Researcher: How does a nanobody grip a surface of small alanines, exposed backbone and scattered hydrophobic side chains? That is the problem posed by this site on an HPr-rel-A system PqqD family peptide chaperone from Oxalobacteraceae.

The target sequence is MSKPMIWHIISPLSLHMRVWGNEAVAYDALSGNTHLLSLAAAQVLAKIREAPAHAASLAQVLTDLAPGESIDESHAKLEAILAELAGIFLITPAAP

The starting nanobody is QVQLVESGGGLVQAGGSLRLSCAASGYTSGINAMGWYRQAPGKERELVAGIKFSDDMTYYADSVKGRFTISRDNAKNTVYLQMNSLKPEDTAVYYCAALYYSYGVKYYWGQGTQVTVSS

Predicted structure:
């Protein structure tokens, strides 16, 4: 069984975030790219910025935002958020 | 599954150039992004350059920006890393990675190719 992935911010000193209502903007000073994120995605990104994190602790962030959601709904939402953030090069897993 | 094979590493003098290649085979149609990571002895693996397949958006680490260029060929199953103005601190094992989203976030890794830059 492979080890659980631990997610890291790719460039922590270059990442800047600003939240308005239910949306957020992430700016990566290295790339110069600006990304519009949902509040949920921004909260996940902020949690990873505090410390490298496993998916289990990140799922708790989503549970806290929407306590009426099932655990399966929270995990599915988390997978979509991680895919988004990794695909725009804001987060990466630790080496195996 | 996907197999990733890196090539193009070797020994080069400071100021020199190398071109790394990563050929993907097997289940390649689901690849969403590819990237080059490197790991020097005693250091953590770091992302050096990446390319998103949907729009060719690129990423470069600050330490290589302006010196390294990631690209894809017409087949879209091979990515390259052109490494110019190499420095001794670029010495590392370079790994190709492929990122998939279809059934959760998955990373697949090559076995790595050694790049050594002599002073």
């Amino acid at each position: 069984m492979s080890k659980p992935m631990i997610w890291h911010i790719i460039s922590p000193l270059s990442l800047h975030m600003r939240v308005w209502g239910n949306e957020a903007v992430a700016y990566d000073a290295l790339s110069g790219n600006t990304h519009l994120l949902s509040l949920a995605a921004a909260q996940v990104l902020a949690k990873i910025r505090e410390a490298p994190a496993h998916a289990a602790s990140l799922a708790q962030v989503l549970t806290d935002l929407a306590p009426g959601e099932s655990i399966d709904e929270s995990h599915a939402k988390l997978e979509a958020i991680l895919a988004e953030l990794a695909g725009i090069f804001l987060i990466t897993p630790a080496a195996p | 599954q996907v197999q990733l094979v890196e090539s193009g590493g070797g020994l080069v003098q400071a100021g020199g150039s190398l071109r790394l290649s990563c050929a993907a085979s097997g289940y390649t149609s689901g690849i969403n992004a590819m990237g080059w990571y490197r790991q020097a002895p005693g250091k953590e693996r770091e992302l050096v350059a990446g390319i998103k397949f949907s729009d060719d958006m690129t990423y470069y680490a600050d330490s290589v920006k302006g010196r390294f260029t990631i690209s894809r060929d017409n087949a879209k199953n091979t990515v390259y890393l052109q490494m110019n103005s190499l420095k001794p601190e670029d010495t590392a094992v370079y790994y190709c990675a492929a990122l998939y989203y279809s059934y959760g976030v998955k990373y697949y890794w090559g076995q790595g190719t050694q790049v050594t830059v002599s002073s």

Modeller: Every structure and binding outcome here comes from computation, not measurement. Numbering is sequential along each chain, without an antibody scheme.

Initially, the binder's CDR3 lies against a target helix and Trp7, while CDR2 covers target Ile88 and Phe89. From the framework, Tyr37 hydrogen-bonds to target Thr92, and Lys65 to the backbone of target Leu30.

Researcher: Taking that design as the current lead, does binding rise after the substitution Tyr107 to Gln in CDR3?

Modeller: No, predicted binding falls sharply. The tyrosine rests against target Trp7 and Pro93, and the mutant has no reliable docked arrangement. A flexible amide is probably a poor replacement for a flat ring against those two rings.

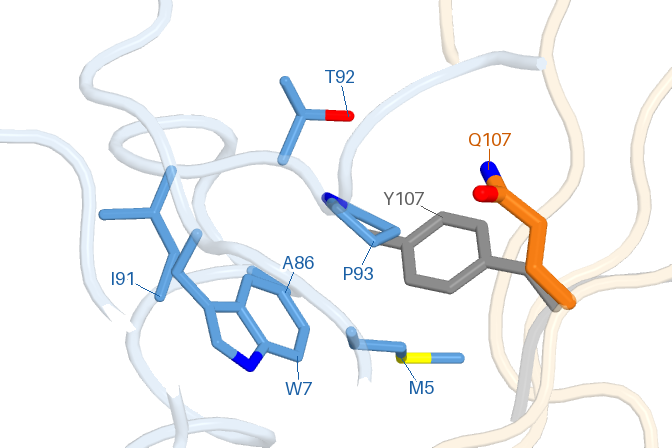
Binder Tyr107 to Gln near target Trp7 and Pro93, with the old side chain gray, the new one orange and target residues blue. Dashes in these pictures mark polar contacts in a single prediction; only those that persist from model to model count as bonds in the text.

Researcher: Do Ile51 to Leu, Lys52 to Met and Leu99 to Ala together weaken binding?

Modeller: Yes, greatly, in the prediction. The two CDR2 residues only graze the target around Phe89, while Leu99 in CDR3 contacts target Ala86. Shortening that leucine could leave a gap, but with no credible complex the three effects are inseparable.

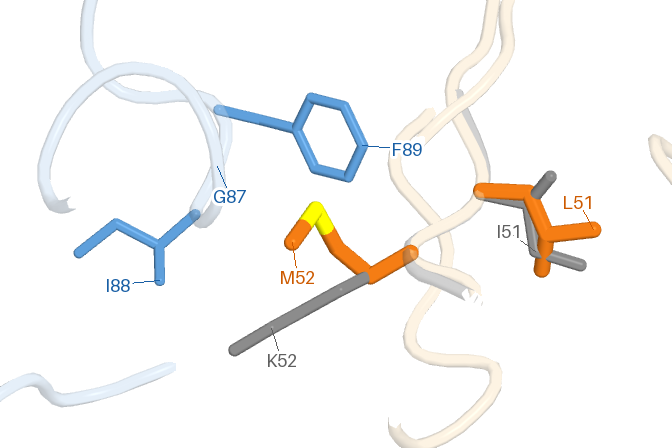
Lys52 to Met and Ile51 to Leu, overlaid on the lead's pose near target Gly87, Ile88 and Phe89.

Researcher: Is combining Thr58 to Ser, Tyr59 to Ser and Val105 to His favourable or unfavourable?

Modeller: Strongly unfavourable, as modelled. Thr58 hardly reaches target Asn33, but Tyr59 in CDR2 covers target Ile10 and Phe89, and Val105 in CDR3 nestles among target Trp7, Leu82 and Ala83. Making both contacts more polar may be why no convincing complex emerges.

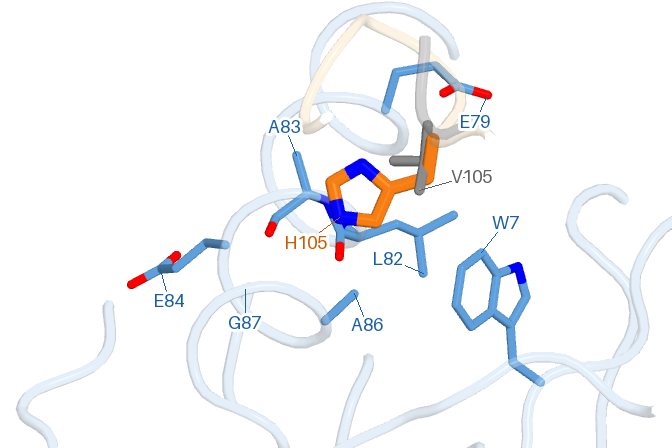
Val105 to His, overlaid on the lead's pose near target Trp7, Leu82 and Ala83.

Researcher: Will Gly50 to Phe, Tyr59 to His and Tyr107 to Ile let the binder engage more strongly?

Modeller: No, far less strongly, by prediction. The mutant gives up two contacting tyrosines and adds a ring in CDR2 where glycine just brushes target Phe89. Any of these could explain its uncertain placement.

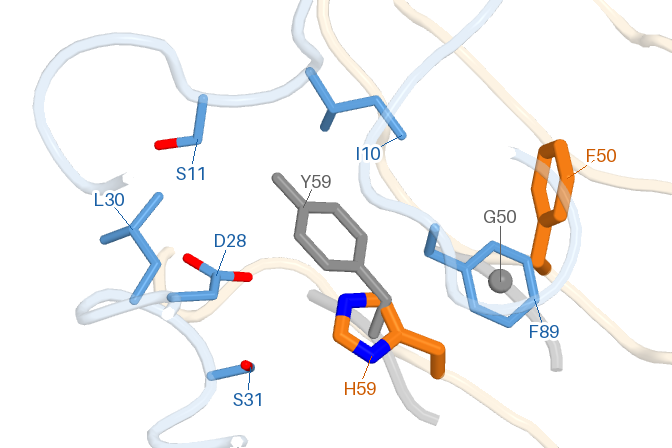
Tyr59 to His and Gly50 to Phe near target Ile10 and Phe89.

Researcher: Do Ala33 to Gly, Lys52 to Tyr and Tyr101 to Phe make a better binder?

Modeller: No, a much worse one is predicted, with no dependable docking. Ala33 in CDR1 and Lys52 lie at the edge of target Phe89, and Tyr101 in CDR3 sits on target Ala83. Glycine may loosen its loop, or the new tyrosine may crowd the interface, but neither is isolated.

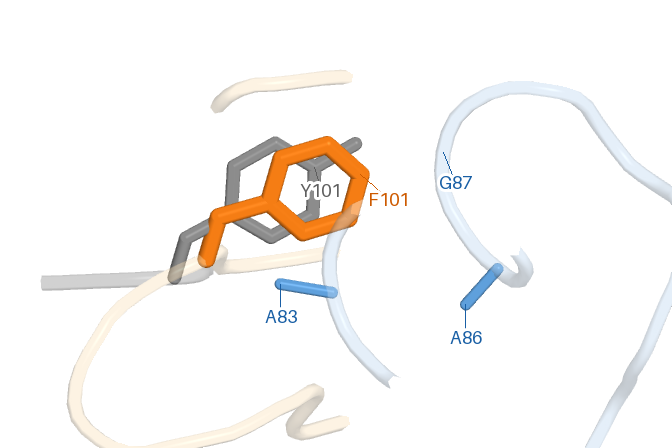
Tyr101 to Phe, overlaid on the lead's pose near target Ala83, Ala86 and Gly87.

Researcher: Does binding rise after Gly50 to Trp alone?

Modeller: No, computed binding drops steeply, and the binder finds no clear position. Glycine's slight contact with target Phe89 might look like room to fill, but there is apparently no space for an indole.

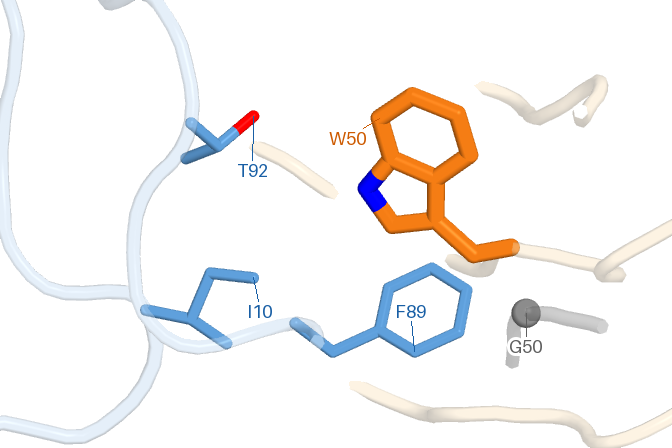
Gly50 to Trp near target Ile10, Phe89 and Thr92.

Researcher: Do Gly50 to Arg, Ile51 to Leu and Tyr59 to Val weaken binding?

Modeller: Yes, severely, as predicted from a complex too uncertain to read. All three sit by target Phe89. Arginine brings bulk and charge to that hydrophobic patch, and valine has less reach toward target Ile10 than tyrosine, so several causes are plausible.

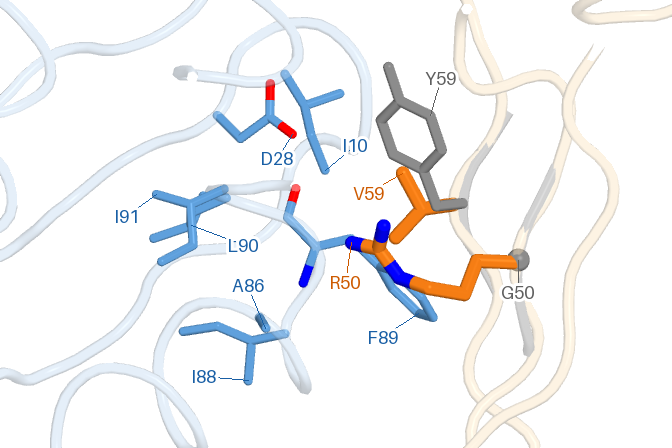
Tyr59 to Val and Gly50 to Arg, overlaid on the lead's pose near target Ile10 and Phe89.

Researcher: Are Lys52 to Arg, Met57 to Leu and Tyr103 to Asp favourable or unfavourable together?

Modeller: Favourable in the prediction, and this mutant becomes the current lead. Arg52 lies against target Phe89, which lysine only skimmed, perhaps because its flat guanidinium suits a ring. Leu57 in CDR2 keeps methionine's contacts with target Ile88 and Phe89. Position 103 in CDR3 has no persistent target contact either way. The gain belongs to the set.

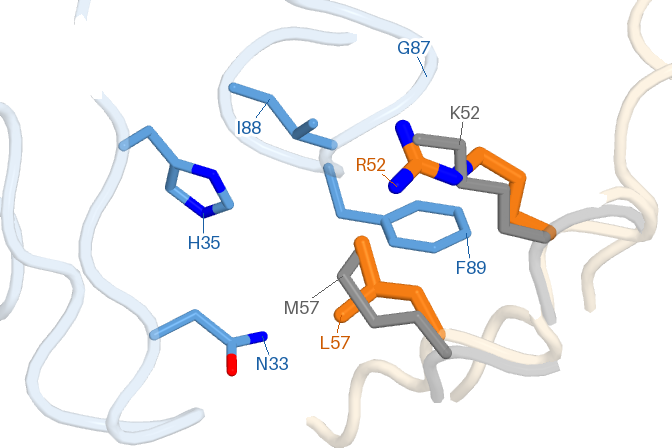
Met57 to Leu and Lys52 to Arg near target Gly87, Ile88 and Phe89.

Researcher: Will Tyr101 to Phe by itself strengthen engagement?

Modeller: No, the modelled grip is about the same, so the lead stays. The ring keeps target Ala83 and Gly87 and adds Ala86, which binder Leu99 loses. Binder Arg52 shifts from target Phe89 to Gly87, while binder Leu47 picks up Phe89. The hydroxyl seems dispensable.

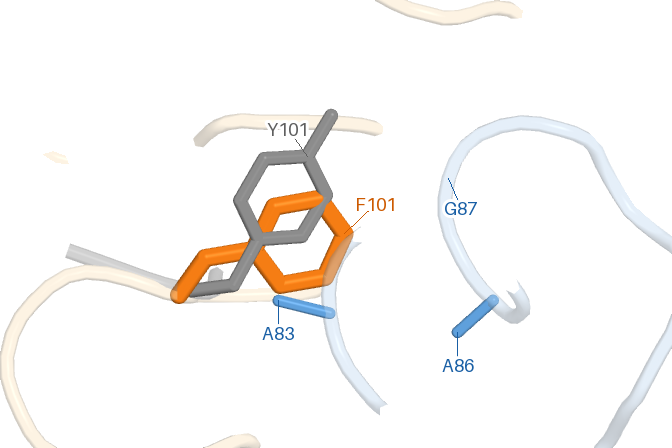
Tyr101 to Phe near target Ala83, Ala86 and Gly87.

Researcher: Do Leu99 to Ile, Gly104 to Thr and Tyr107 to His make a better binder?

Modeller: No, a far worse one, computationally, with no trustworthy complex. These CDR3 positions face target Ala86, Glu79 (only marginally) and the Trp7 and Pro93 pair, respectively. Histidine offers a smaller, more polar ring, and threonine could restrict the loop; either might contribute.

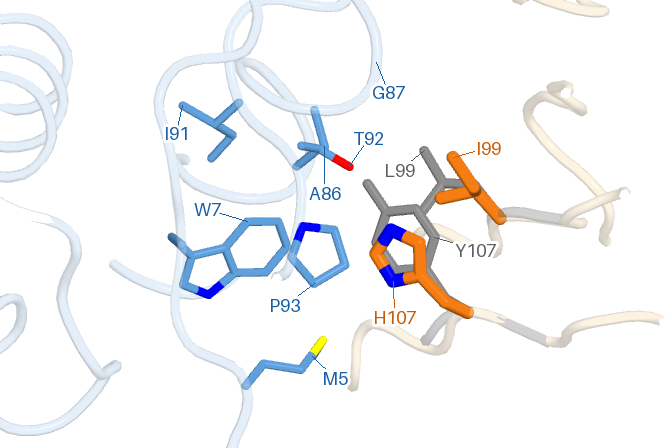
Tyr107 to His and Leu99 to Ile, overlaid on the lead's pose near target Trp7, Ala86 and Pro93.

Researcher: Does binding rise after Asp55 to Asn in CDR2?

Modeller: Yes, predicted binding rises, making this the current lead. Neither residue holds a lasting target contact. Elsewhere, binder Ala33 settles against target Phe89, and binder Arg52 meets target Gly87 and hydrogen-bonds to its backbone. Framework Arg45 loses target Ala95 and a hydrogen bond to the Ala94 backbone. Removing a nearby negative charge may free Arg52 to face the target, though that is inference.

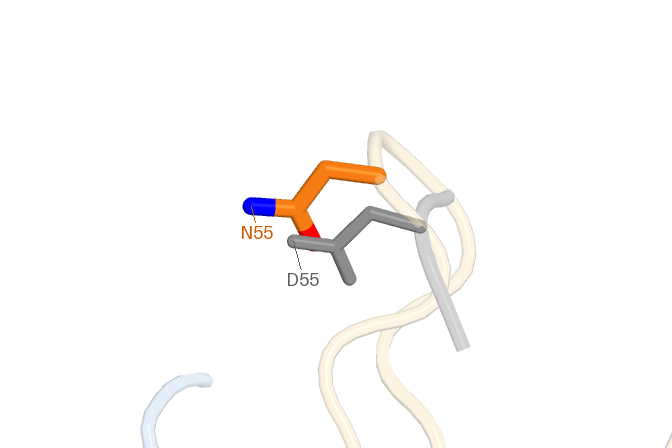
Asp55 to Asn, with no target residue close enough to draw.

Researcher: Do Arg52 to Ile, Leu99 to Phe and Tyr101 to Trp weaken binding?

Modeller: Yes, heavily, in the prediction, leaving the docking unresolved. Isoleucine cannot make arginine's side-chain hydrogen bond to target Gly87. The other substitutions add bulk against the target helix, where Leu99 meets Ala86 and Tyr101 now spans Glu79, Ala80 and Ala83. Their shares are unknown.

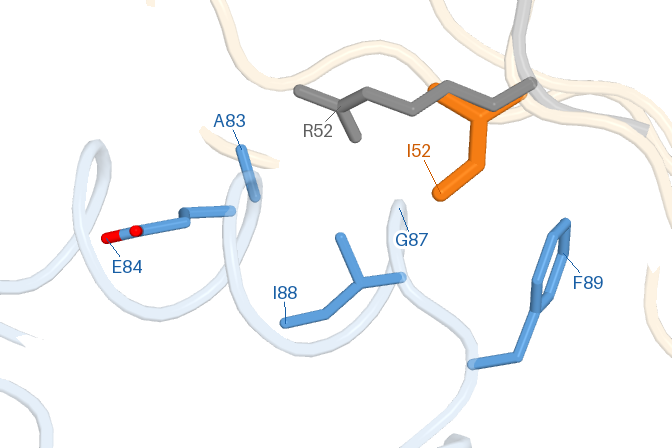
Arg52 to Ile, overlaid on the lead's pose near target Gly87, Ile88 and Phe89.

Researcher: Is Gly50 to Ile favourable or unfavourable?

Modeller: Very unfavourable, as computed. Like tryptophan, isoleucine leaves no well-defined complex, although its chemistry should suit target Phe89. That suggests a lack of room, or a backbone that needs glycine.

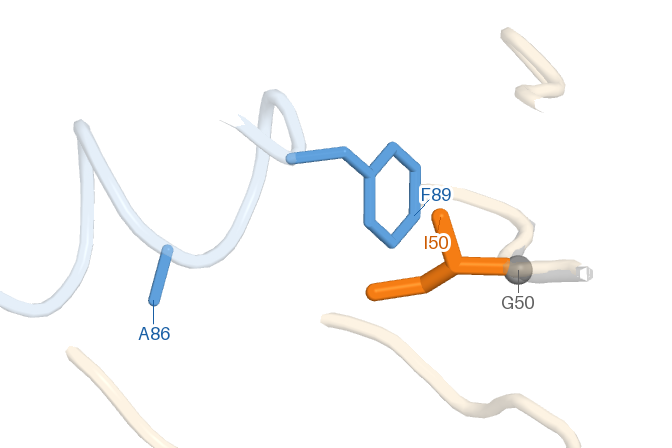
Gly50 to Ile, overlaid on the lead's pose near target Ala86 and Phe89.

Researcher: Will Gly50 to Val, Arg52 to Asn and Tyr59 to Met give stronger engagement?

Modeller: No, much weaker engagement is expected, with no secure placement. Valine adds bulk beside target Phe89, asparagine may be too short to reach target Gly87, and methionine replaces the ring over target Ile10. No single cause can be assigned.

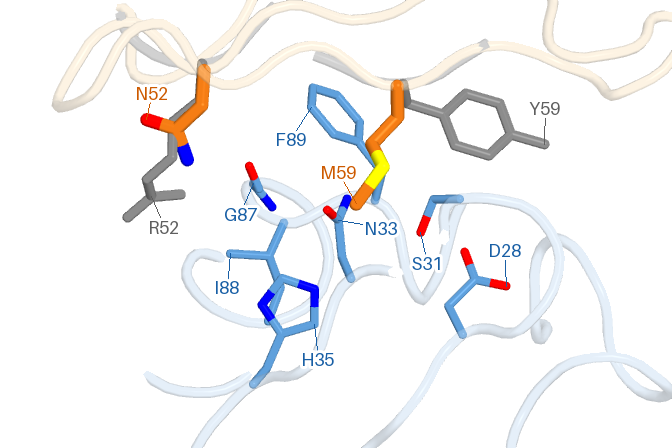
Tyr59 to Met and Arg52 to Asn, overlaid on the lead's pose near target Gly87, Ile88 and Phe89.

Researcher: Does Tyr101 to Trp alone make a better binder?

Modeller: No, a worse one is predicted, though it still docks. Tryptophan keeps target Ala83 but trades Glu79 and Ala80 for Gly87. Binder Ala33 loses target Phe89 and binder Arg52 loses target Ile88, while binder Arg45 regains target Ala95. Since phenylalanine is tolerated, the larger ring may be disturbing its neighbours.

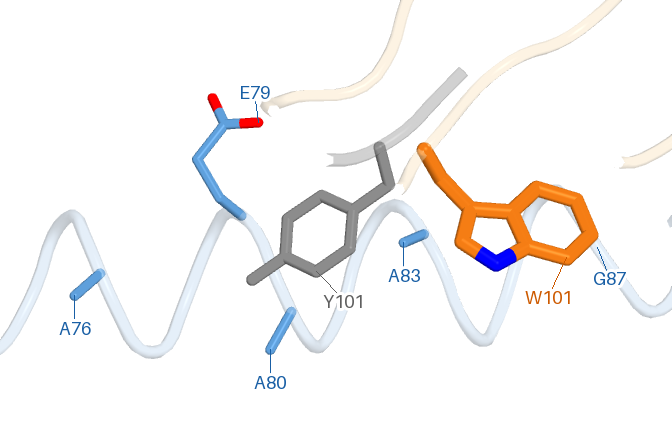
Tyr101 to Trp near target Glu79, Ala80, Ala83 and Gly87.

Researcher: Does binding rise after Asn32 to Leu in CDR1?

Modeller: Yes, modelled binding rises, and this becomes the current lead. Both side chains only just reach target Ala83, and the one gain is binder Arg45 against target Ala95. Leucine may suit an alanine neighbour better, but the contacts do not really explain the result.

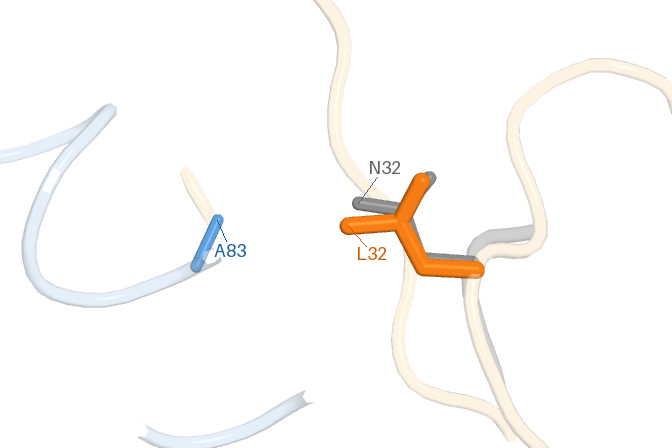
Asn32 to Leu near target Ala83.

Researcher: Does Val105 to Asp weaken binding?

Modeller: Yes, drastically, with no believable complex predicted. Valine fits among target Trp7, Leu82 and Ala83, and its backbone hydrogen-bonds to target Glu79. Aspartate would put a charge in that hydrophobic spot, beside another acid, which probably explains the loss.

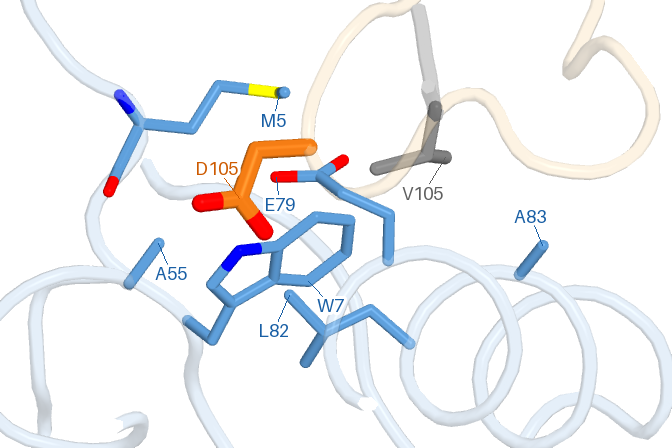
Val105 to Asp, overlaid on the lead's pose near target Trp7, Glu79, Leu82 and Ala83.

Researcher: Is Leu99 to Ile by itself favourable or unfavourable?

Modeller: Neither; it looks neutral in the prediction, and the lead keeps leucine. Both isomers contact target Ala86. The earlier loss with Ile99 therefore more likely comes from Thr104 or His107.

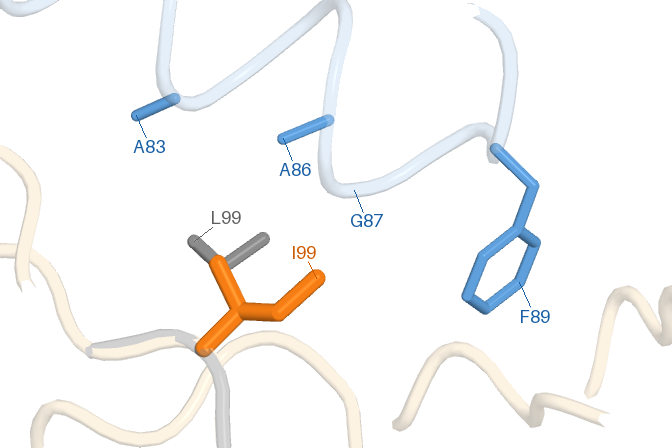
Leu99 to Ile near target Ala83, Ala86 and Phe89.

Researcher: Will Gly50 to Met, Leu99 to Ile and Tyr107 to Gly let the binder engage more strongly?

Modeller: No, far less strongly, as modelled, and the docking is indeterminate. Ile99 is tolerated alone, so suspicion falls on filling the space beside target Phe89 and removing the ring that now covers target Met5, Trp7 and Pro93.

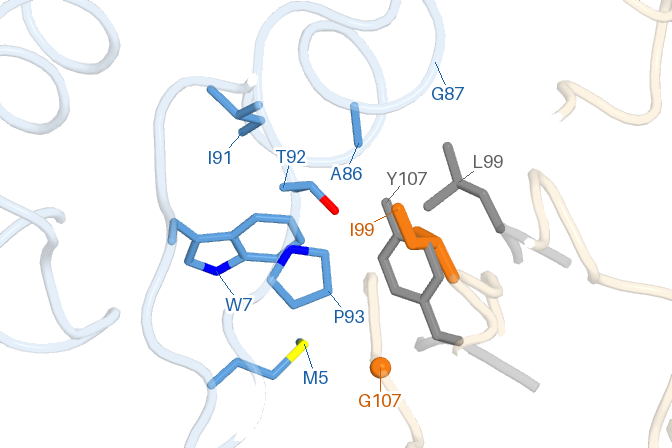
Tyr107 to Gly and Leu99 to Ile near target Met5, Trp7, Ala86 and Pro93.

Researcher: Which design is best overall?

Modeller: The lead carrying Asn32 to Leu, Lys52 to Arg, Asp55 to Asn, Met57 to Leu and Tyr103 to Asp. It is predicted to bind far better than the start, with a confidently modelled interface.

Its sequence is QVQLVESGGGLVQAGGSLRLSCAASGYTSGILAMGWYRQAPGKERELVAGIRFSNDLTYYADSVKGRFTISRDNAKNTVYLQMNSLKPEDTAVYYCAALYYSDGVKYYWGQGTQVTVSS

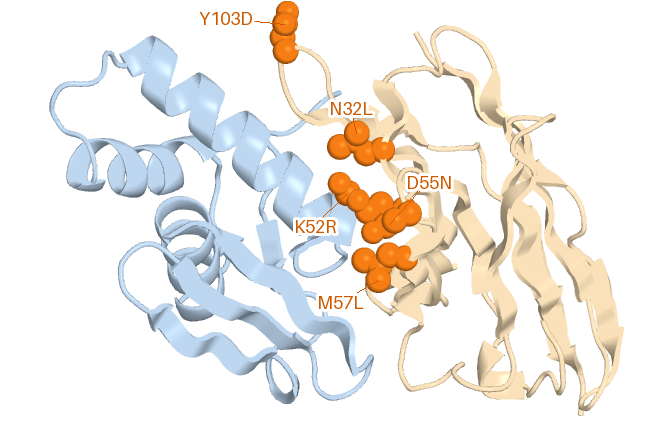
The final complex, with the target pale blue, the binder pale orange and side chains that differ from the start as orange spheres.

Researcher: What does this target want from a binder?

Modeller: The predictions favour hydrophobic cover for target Trp7, through the binder's compact Val105 and aromatic Tyr107. Along the target helix, they favour leucine or isoleucine at binder position 99 and tyrosine or phenylalanine at 101.

Around target Gly87 to Phe89, they favour binder Gly50 and a neutral Asn55, with Arg52 bonding to the backbone and Leu57 and Tyr59 supplying packing, although those last three are never varied alone. Leu32 is preferred at the edge, and framework Tyr37 and Lys65 keep their hydrogen bonds.

They argue against bulk at binder position 50, tryptophan at 101, an acid at 105 and giving up the tyrosine at 107.